# Shaping a minibinder against a CLIP domain serine protease

The starting design is an 80-residue minibinder that lays a strand and a helix against its target, the CLIP domain-containing serine protease B15-like from Grapholitini.

Target sequence: MYFKISLLLLLLSISSSKSKMEAFIVGGKEVDIGAWPFIAFIESSHIKFHMVAACGGSLLSSQTVLTAAHCLDDVTDSKTDMSSFRFRIYMGHSSYHRSNMIRLMRQYETPSEYDPHDEDVKGDIGIIFLASPVKFSPSVKKVILFDQRFSYNRDRILLVAGWGKTGPNMISPTSPHLKNIRIHSISPEECKKEIPFIDVSLVVCTAAANEYAYSGDSGGPMVKRGSRYQLGVVSFRHEDTGITVFTSVPEYYDWIQTTQLYLFTKNCK

Starting design: MRIERRVVEIPARPARGSTRPRRVRVTLARDLDSPDSDRWALKLEWLDTGRTKDGYTIPDPLVDELLRQIRKFEGYPEPS

Predicted starting complex, target first:
Amino acid sequence: MYFKISLLLLLLSISSSKSKMEAFIVGGKEVDIGAWPFIAFIESSHIKFHMVAACGGSLLSSQTVLTAAHCLDDVTDSKTDMSSFRFRIYMGHSSYHRSNMIRLMRQYETPSEYDPHDEDVKGDIGIIFLASPVKFSPSVKKVILFDQRFSYNRDRILLVAGWGKTGPNMISPTSPHLKNIRIHSISPEECKKEIPFIDVSLVVCTAAANEYAYSGDSGGPMVKRGSRYQLGVVSFRHEDTGITVFTSVPEYYDWIQTTQLYLFTKNCK
Amino acid sequence: MRIERRVVEIPARPARGSTRPRRVRVTLARDLDSPDSDRWALKLEWLDTGRTKDGYTIPDPLVDELLRQIRKFEGYPEPS
């Protein structure tokens, strides 16, 4: 049995969550939960080793949360026993550890094309079905999915938020408060040139405008400025170029809606 | 800033469609001057592609047990 190796390999989800964060850089600012009432903090913890990892997510309904597939690698790769890991989903507070809206994961789904060992990062999107529904409030609301084909537009202001590292070093501290940053898309042609292995039709590639930026948490939402319209899910940051790659919500829109229907049907009794 | 660092290399599952063995470097690091110095940051690096996974932490008292199990599983001798 390769259980101990499988355990460590299950921690080997592909993620490059580095950013060149700098406190003087415009756009990395603390924000209130009222500006991001759909955002979730997702904690995965190993029961034996108390190894803890964090991801972001967004509330799709009273009982479904959108995230990245690689945030679920602890339970999706191979035949790993889900009892080895505990997932907690925190909502409703800009300091997630002070939240009183916490749910456990009952079930999850990822696209069949997703494989944590593939280099091409296809289908890095997932849905968590919560063990019990959330109560909506001014601090807990659904996100709206952007369902139209995303057109490249460098001038469009996009936002990403999270609690992730405030610097590029592996020991850089995480933020205790929710922060966001302005970003802009780069063309698919530019992205393909810099990251040749990626399928640019399935992602949105971005950079921070003229500054280094906090890149958000894996699985977290990218939205149009001033709205709850989500266009992307944080997938990874390409360290050599500083490009942040998002799974395209419009491209996966039908998968998201079909998968939510399946999860509700399977769990509605 | 006083950085403590520990490094272990382990085998990893091949990429889909490949039988070529892969190795992963596991790095644990902490800043002894940080208020969070009771936990180690953990980073994984696939040595064939250079891709990384980080964002995990583990409590200091459990690091030696983790490393011992990795070494035992890989056939490394136990530290005396």

Binder Thr57 pairs backbone to backbone with target Val52, while the helix covers target Phe49. The binder's sheet rests on target Met170 and Ile171, and its loops reach target His117, Asp118 and Glu119. All structures and binding changes here are computed predictions, not laboratory measurements.

## Phe73 to Asn

Binder Phe73, in the helix, has no consistent target contact. Does asparagine change anything?

The design comes out level in the prediction, so the starting design remains the current lead. Asn73 finds no partner either, the binder shifts, and its Tyr56 loses a hydrogen bond to target Asp74.

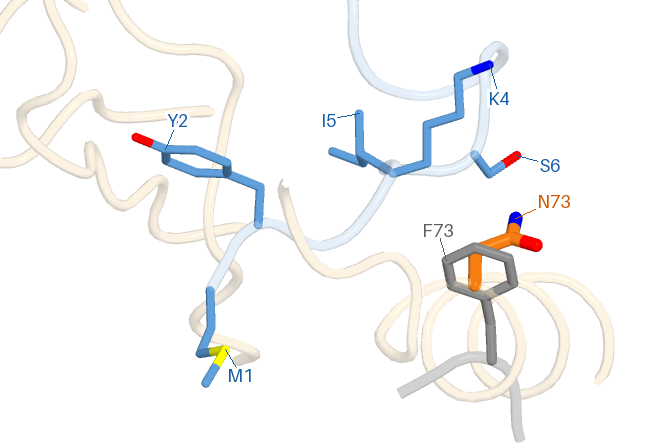
Phe73 to Asn, old side chain gray and new orange, with target Met1, Tyr2 and Lys4 in blue. In every panel, a dashed line is a polar contact in that particular model; the text follows the consensus of the predictions, so the two can differ.

## Arg51 to Val

From a strand, binder Arg51 grazes target Asp118, Glu119 and Val121. How does valine fare?

The prediction is about even, and arginine stays. The binder repositions, leaving Val51 brushing target Ser16 and Lys18 and taking binder Thr49 off target Glu119.

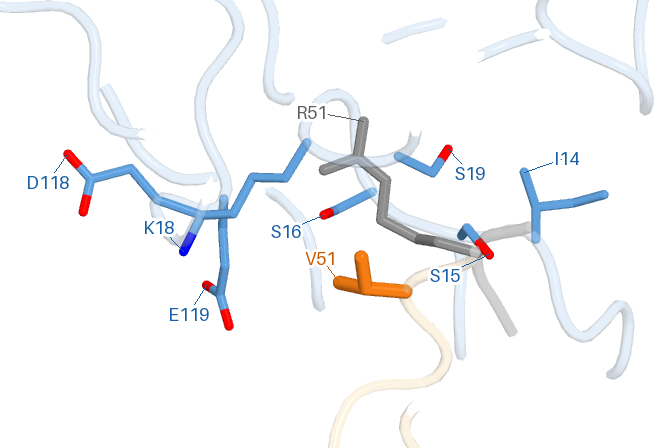
Arg51 to Val, with target Ser16, Lys18, Asp118 and Glu119.

## Pro11 to Ile and Glu65 to Ile

Binder Pro11, in a strand, lacks a regular partner, while helical Glu65 rests against target Phe49. What if both become isoleucine?

This design comes out behind in the prediction. Its placement is uncertain, so contacts cannot explain the loss.

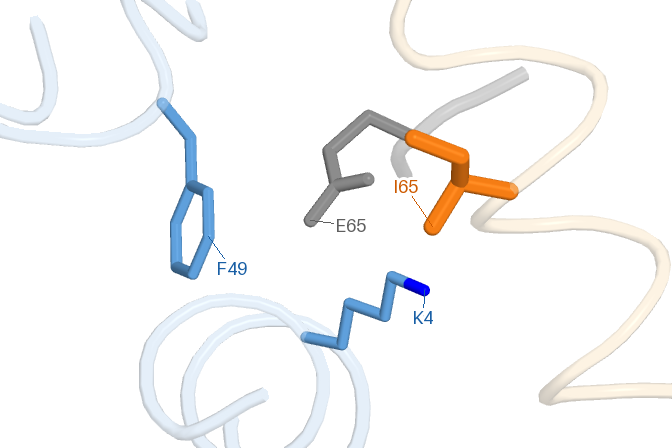
Glu65 to Ile, with target Lys4 and Phe49.

## Leu62 to Lys and Gln69 to Glu

The binder's helix touches target Phe49 through both Leu62 and Gln69. What do charged replacements do?

They put the design ahead in the prediction, making it the current lead. Both still contact Phe49. Lys62 also hydrogen-bonds to the backbone of target Lys48, which gains a salt bridge with binder Glu65. Adding polar links while preserving packing probably helps, though neither mutation can be credited alone.

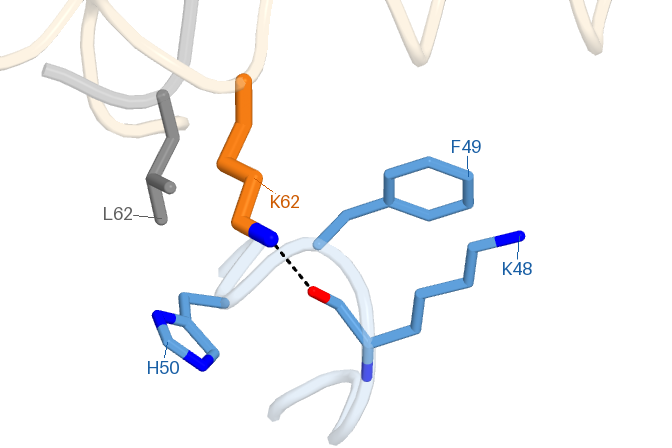
Leu62 to Lys, with target Lys48, Phe49 and His50.

## Ala29 to Tyr and Ile58 to Phe

Binder strand residues Ala29 and Ile58 lie against target Met170 and Met51, respectively. How do aromatic rings compare?

The design falls far behind in the prediction and cannot be placed reliably. One or both rings may be too bulky for these sites.

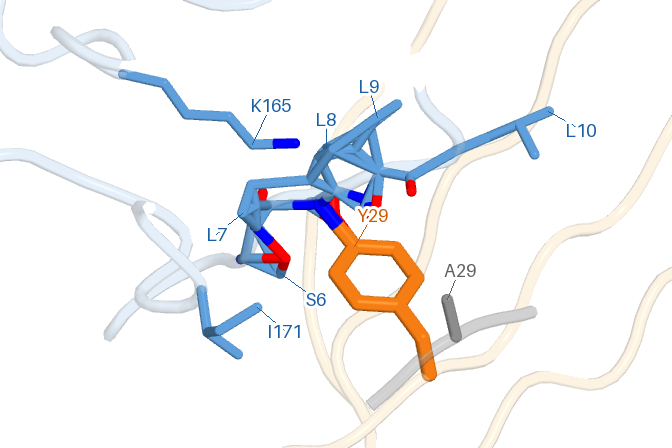
Ala29 to Tyr, with target Ser6 through Leu10, Lys165 and Ile171.

## Ile3 to Val and Pro59 to Leu

Also on binder strands, Ile3 meets target Ile171 and Pro59 meets target His50. What follows from valine and leucine?

The prediction puts this pair far behind, with no dependable binding arrangement. Valine may shorten a useful contact, or losing proline may loosen the backbone just before the helix.

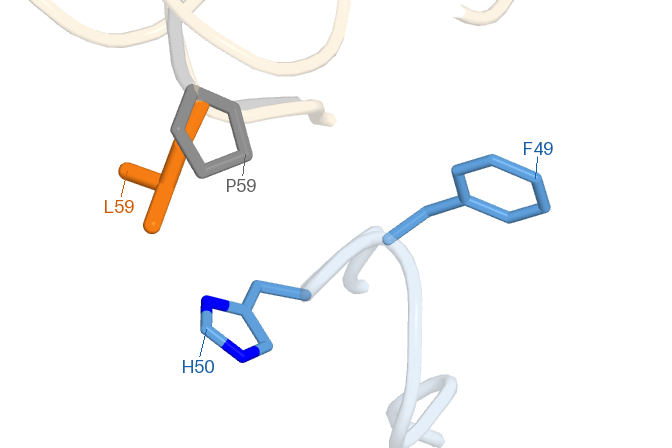
Pro59 to Leu, overlaid on the earlier pose, with target Phe49 and His50.

## Arg16 to Lys and Leu66 to Ile

Binder loop residue Arg16 forms a salt bridge and a backbone hydrogen bond with target Asp118, and helical Leu66 touches target Phe49. Do conservative mutations matter here?

They leave the design behind in the prediction. Lys16 only skims target Asp115 and Asp118. Ile66 still meets Phe49, but binder Lys62 no longer does, and binder Glu65 loses its bridge to target Lys48. Either disturbed patch could be responsible.

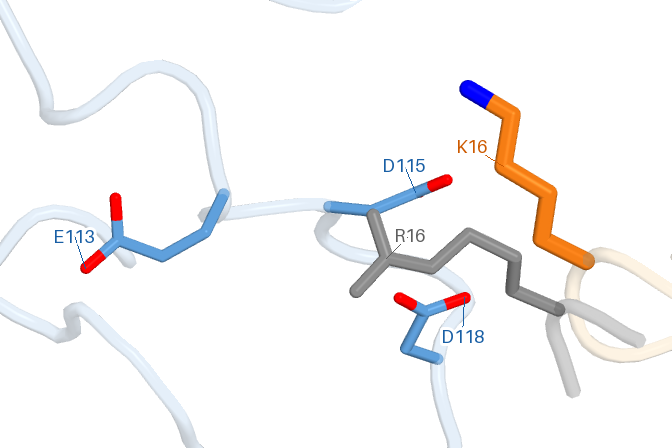
Arg16 to Lys, with target Glu113, Asp115 and Asp118.

## Thr49 to Asn and Tyr56 to Leu

Binder Thr49, in a loop, touches target Glu119 and Phe197. Strand residue Tyr56 covers target Met51 and Ala53 and hydrogen-bonds to target Asp74. What happens with asparagine and leucine?

The design comes out far behind in the prediction, its position unresolved. Losing the tyrosine's broad packing surface is a plausible cause, but the Thr49 mutation may contribute.

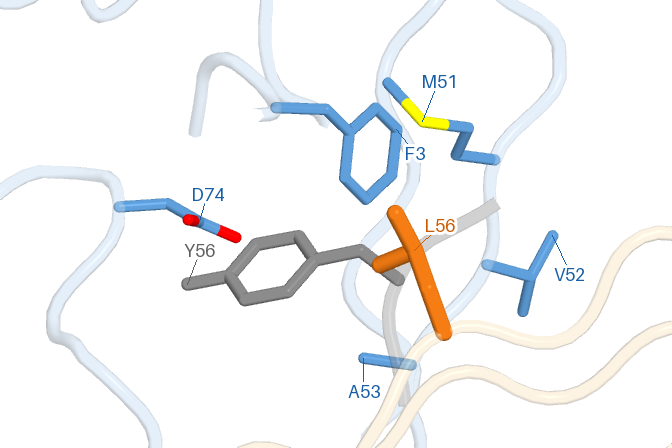
Tyr56 to Leu, with target Met51, Val52, Ala53 and Asp74.

## Asp48 to Pro and Phe73 to Asn

Binder loop residue Asp48 sits near the similarly charged target Glu119, while Phe73 still lacks a steady partner. How do proline and asparagine fare together?

This pair comes out ahead in the prediction and joins the current lead. Pro48 makes no lasting contact, but binder Thr49 now hydrogen-bonds to Glu119. Asn73 nestles against target Thr76 and Asp77, hydrogen-bonding to the former. Binder Leu44 reaches target Val75, although Tyr56 loses its bond to target Asp74.

Asn73 alone made no clear difference earlier, so the gain may reflect relief of charge repulsion, or asparagine working in a changed setting.

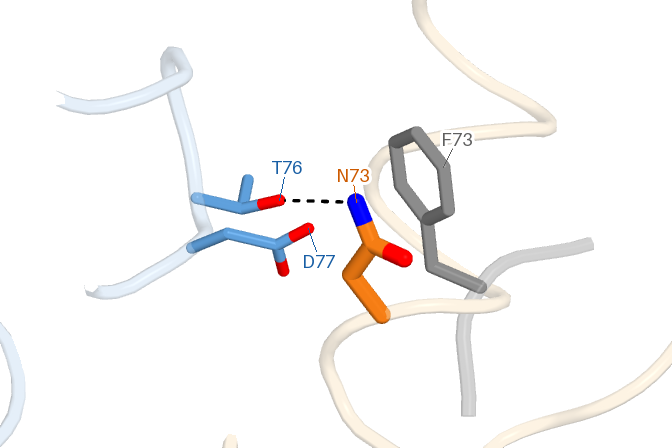
Phe73 to Asn, with target Thr76 and Asp77.

## Lys62 to Glu

Binder Lys62 leans on target Phe49 and bonds to the backbone of target Lys48. What does reversing its charge do?

In the prediction, the design drops behind the current lead. Glu62 keeps the Phe49 contact but hydrogen-bonds to target His50 instead, and binder Arg22 gains a salt bridge with target Glu119. The loss despite these additions suggests that lysine's charge or backbone bond is worth more.

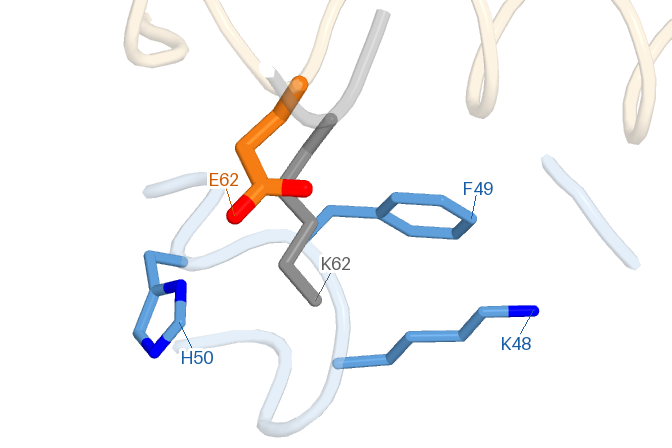
Lys62 to Glu, with target Lys48, Phe49 and His50.

## Gly55 to Tyr and Asn73 to His

Binder loop residue Gly55 lightly brushes target Val52 through Ala54, and Asn73 engages target Thr76 and Asp77. How do larger side chains compare?

They come out behind in the prediction. Tyr55 spreads over target Met51, Val52, Ala53 and Val75, while His73 touches target Thr76 through Ser78 without the hydrogen bond. Binder Arg13, Arg16 and Thr49 lose interactions with the target's His117 loop, which may outweigh the added packing.

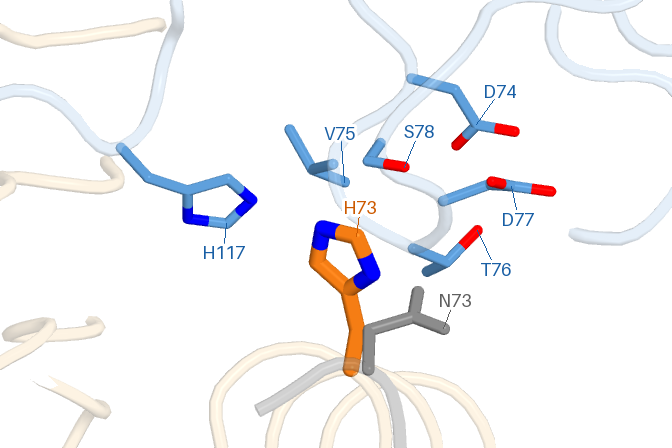
Asn73 to His, with target Thr76, Asp77, Ser78 and His117.

## Arg13 to Gly and Arg30 to Glu

From a loop, binder Arg13 touches and hydrogen-bonds to target His117, while strand residue Arg30 scarcely reaches target Ile171. What if both arginines are replaced?

The design lands far behind in the prediction, with no trustworthy placement. Possible causes include the lost His117 contact, a floppier loop and less positive charge to complement the target's acidic patches.

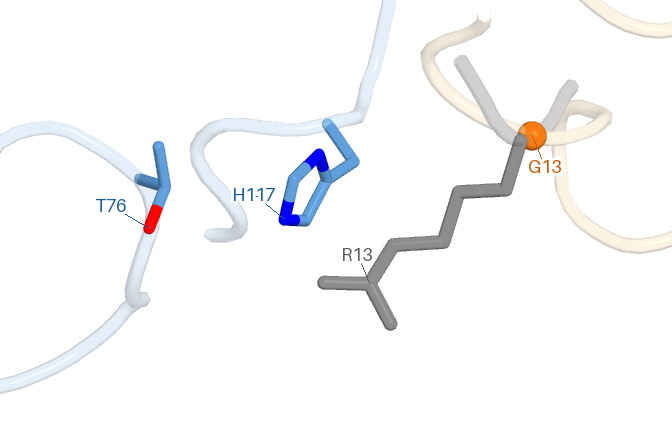
Arg13 to Gly, overlaid on the earlier pose, with target Thr76 and His117.

## Glu74 to Tyr

Binder Glu74, on the helix, makes only glancing contact with target His117. What does tyrosine do there?

It moves the design ahead in the prediction, giving a new current lead. Tyr74 settles against His117, from which binder Arg13 withdraws, and binder Arg22, Trp46 and Arg51 gain contacts with target Glu119. An aromatic ring probably suits this histidine, set in an acidic loop, better than another negative charge.

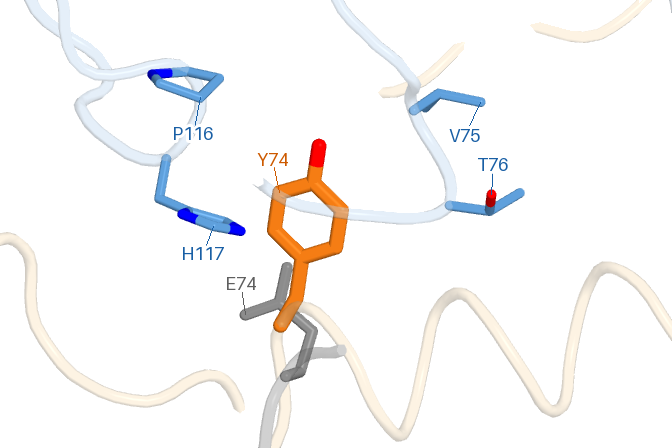
Glu74 to Tyr, with target Val75, Thr76, Pro116 and His117.

## Arg22 to Lys and Arg39 to Met

Binder loop residue Arg22 bonds to the target's His117 backbone and bridges to its Glu119. Strand residue Arg39 bonds to the target's His50 backbone. How do lysine and methionine compare?

The prediction is roughly a tie, and the current lead stands. Lys22 barely reaches the target and Met39 has no stable contact. New packing of binder Ile70, Asn73 and Tyr74 against target Val75 may compensate.

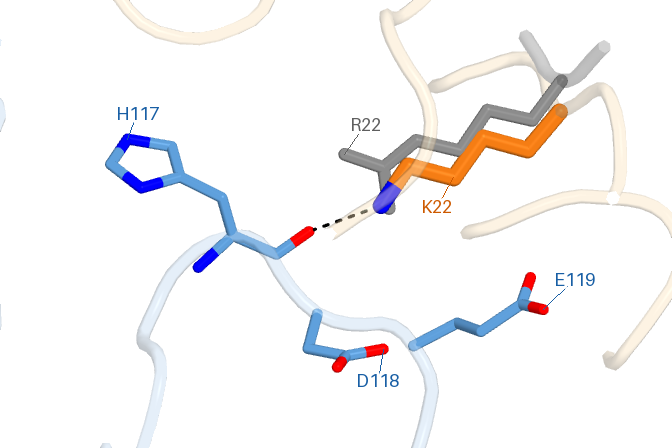
Arg22 to Lys, with target His117, Asp118 and Glu119.

## Leu42 to Lys and Asn73 to His

Binder strand residue Leu42 grazes target Met170, while Asn73 now hydrogen-bonds to target His117 and the backbones of target Val75 and Ser78. What do lysine and histidine bring?

The design comes out far behind in the prediction. The binder shifts, Lys42 meets target Met51, and His73 has no steady partner. Packing on target Val75 and Glu119 is also lost. Both His73 designs trail, suggesting that asparagine's hydrogen bonds matter, though neither isolates that mutation.

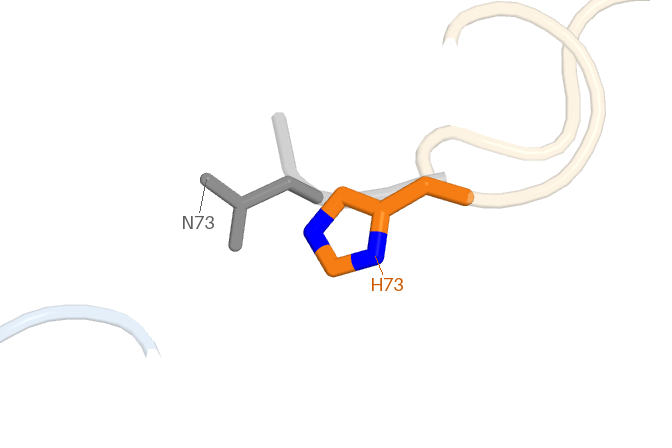
Asn73 to His, with the old binder overlaid on the new pose and no target residue near enough to draw.

## The resulting design

The best design carries Asp48 to Pro, Leu62 to Lys, Gln69 to Glu, Phe73 to Asn and Glu74 to Tyr. It comes out far ahead of the start in the prediction, with a confidently modelled interface.

Final sequence: MRIERRVVEIPARPARGSTRPRRVRVTLARDLDSPDSDRWALKLEWLPTGRTKDGYTIPDPKVDELLREIRKNYGYPEPS

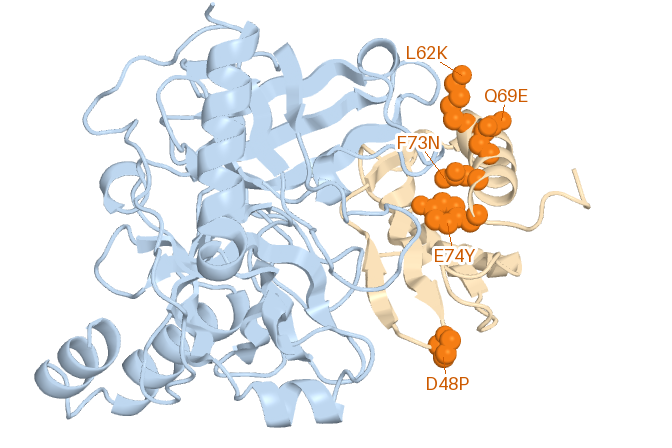
The final complex, target pale blue and binder pale orange, with mutated side chains as orange spheres.

## What this target wants

The predictions favor a binder strand paired with target Val52 and Ala54, with binder Tyr56, Ile58 and Pro59 packing alongside. On the helix, they favor Lys62, Glu65, Leu66 and Glu69 around target Phe49, combining packing with polar links to target Lys48. Further along, they favor a compact hydrogen-bonding Asn73 and an aromatic Tyr74 at target His117.

Near acidic target Glu119, the favored binder offers arginines and drops the negative charge at position 48. Glutamate at binder position 62 is disfavored. Evidence from paired mutations also cautions against bulky rings at binder positions 29, 55 and 58, histidine at 73, and leucine in place of Tyr56 or Pro59.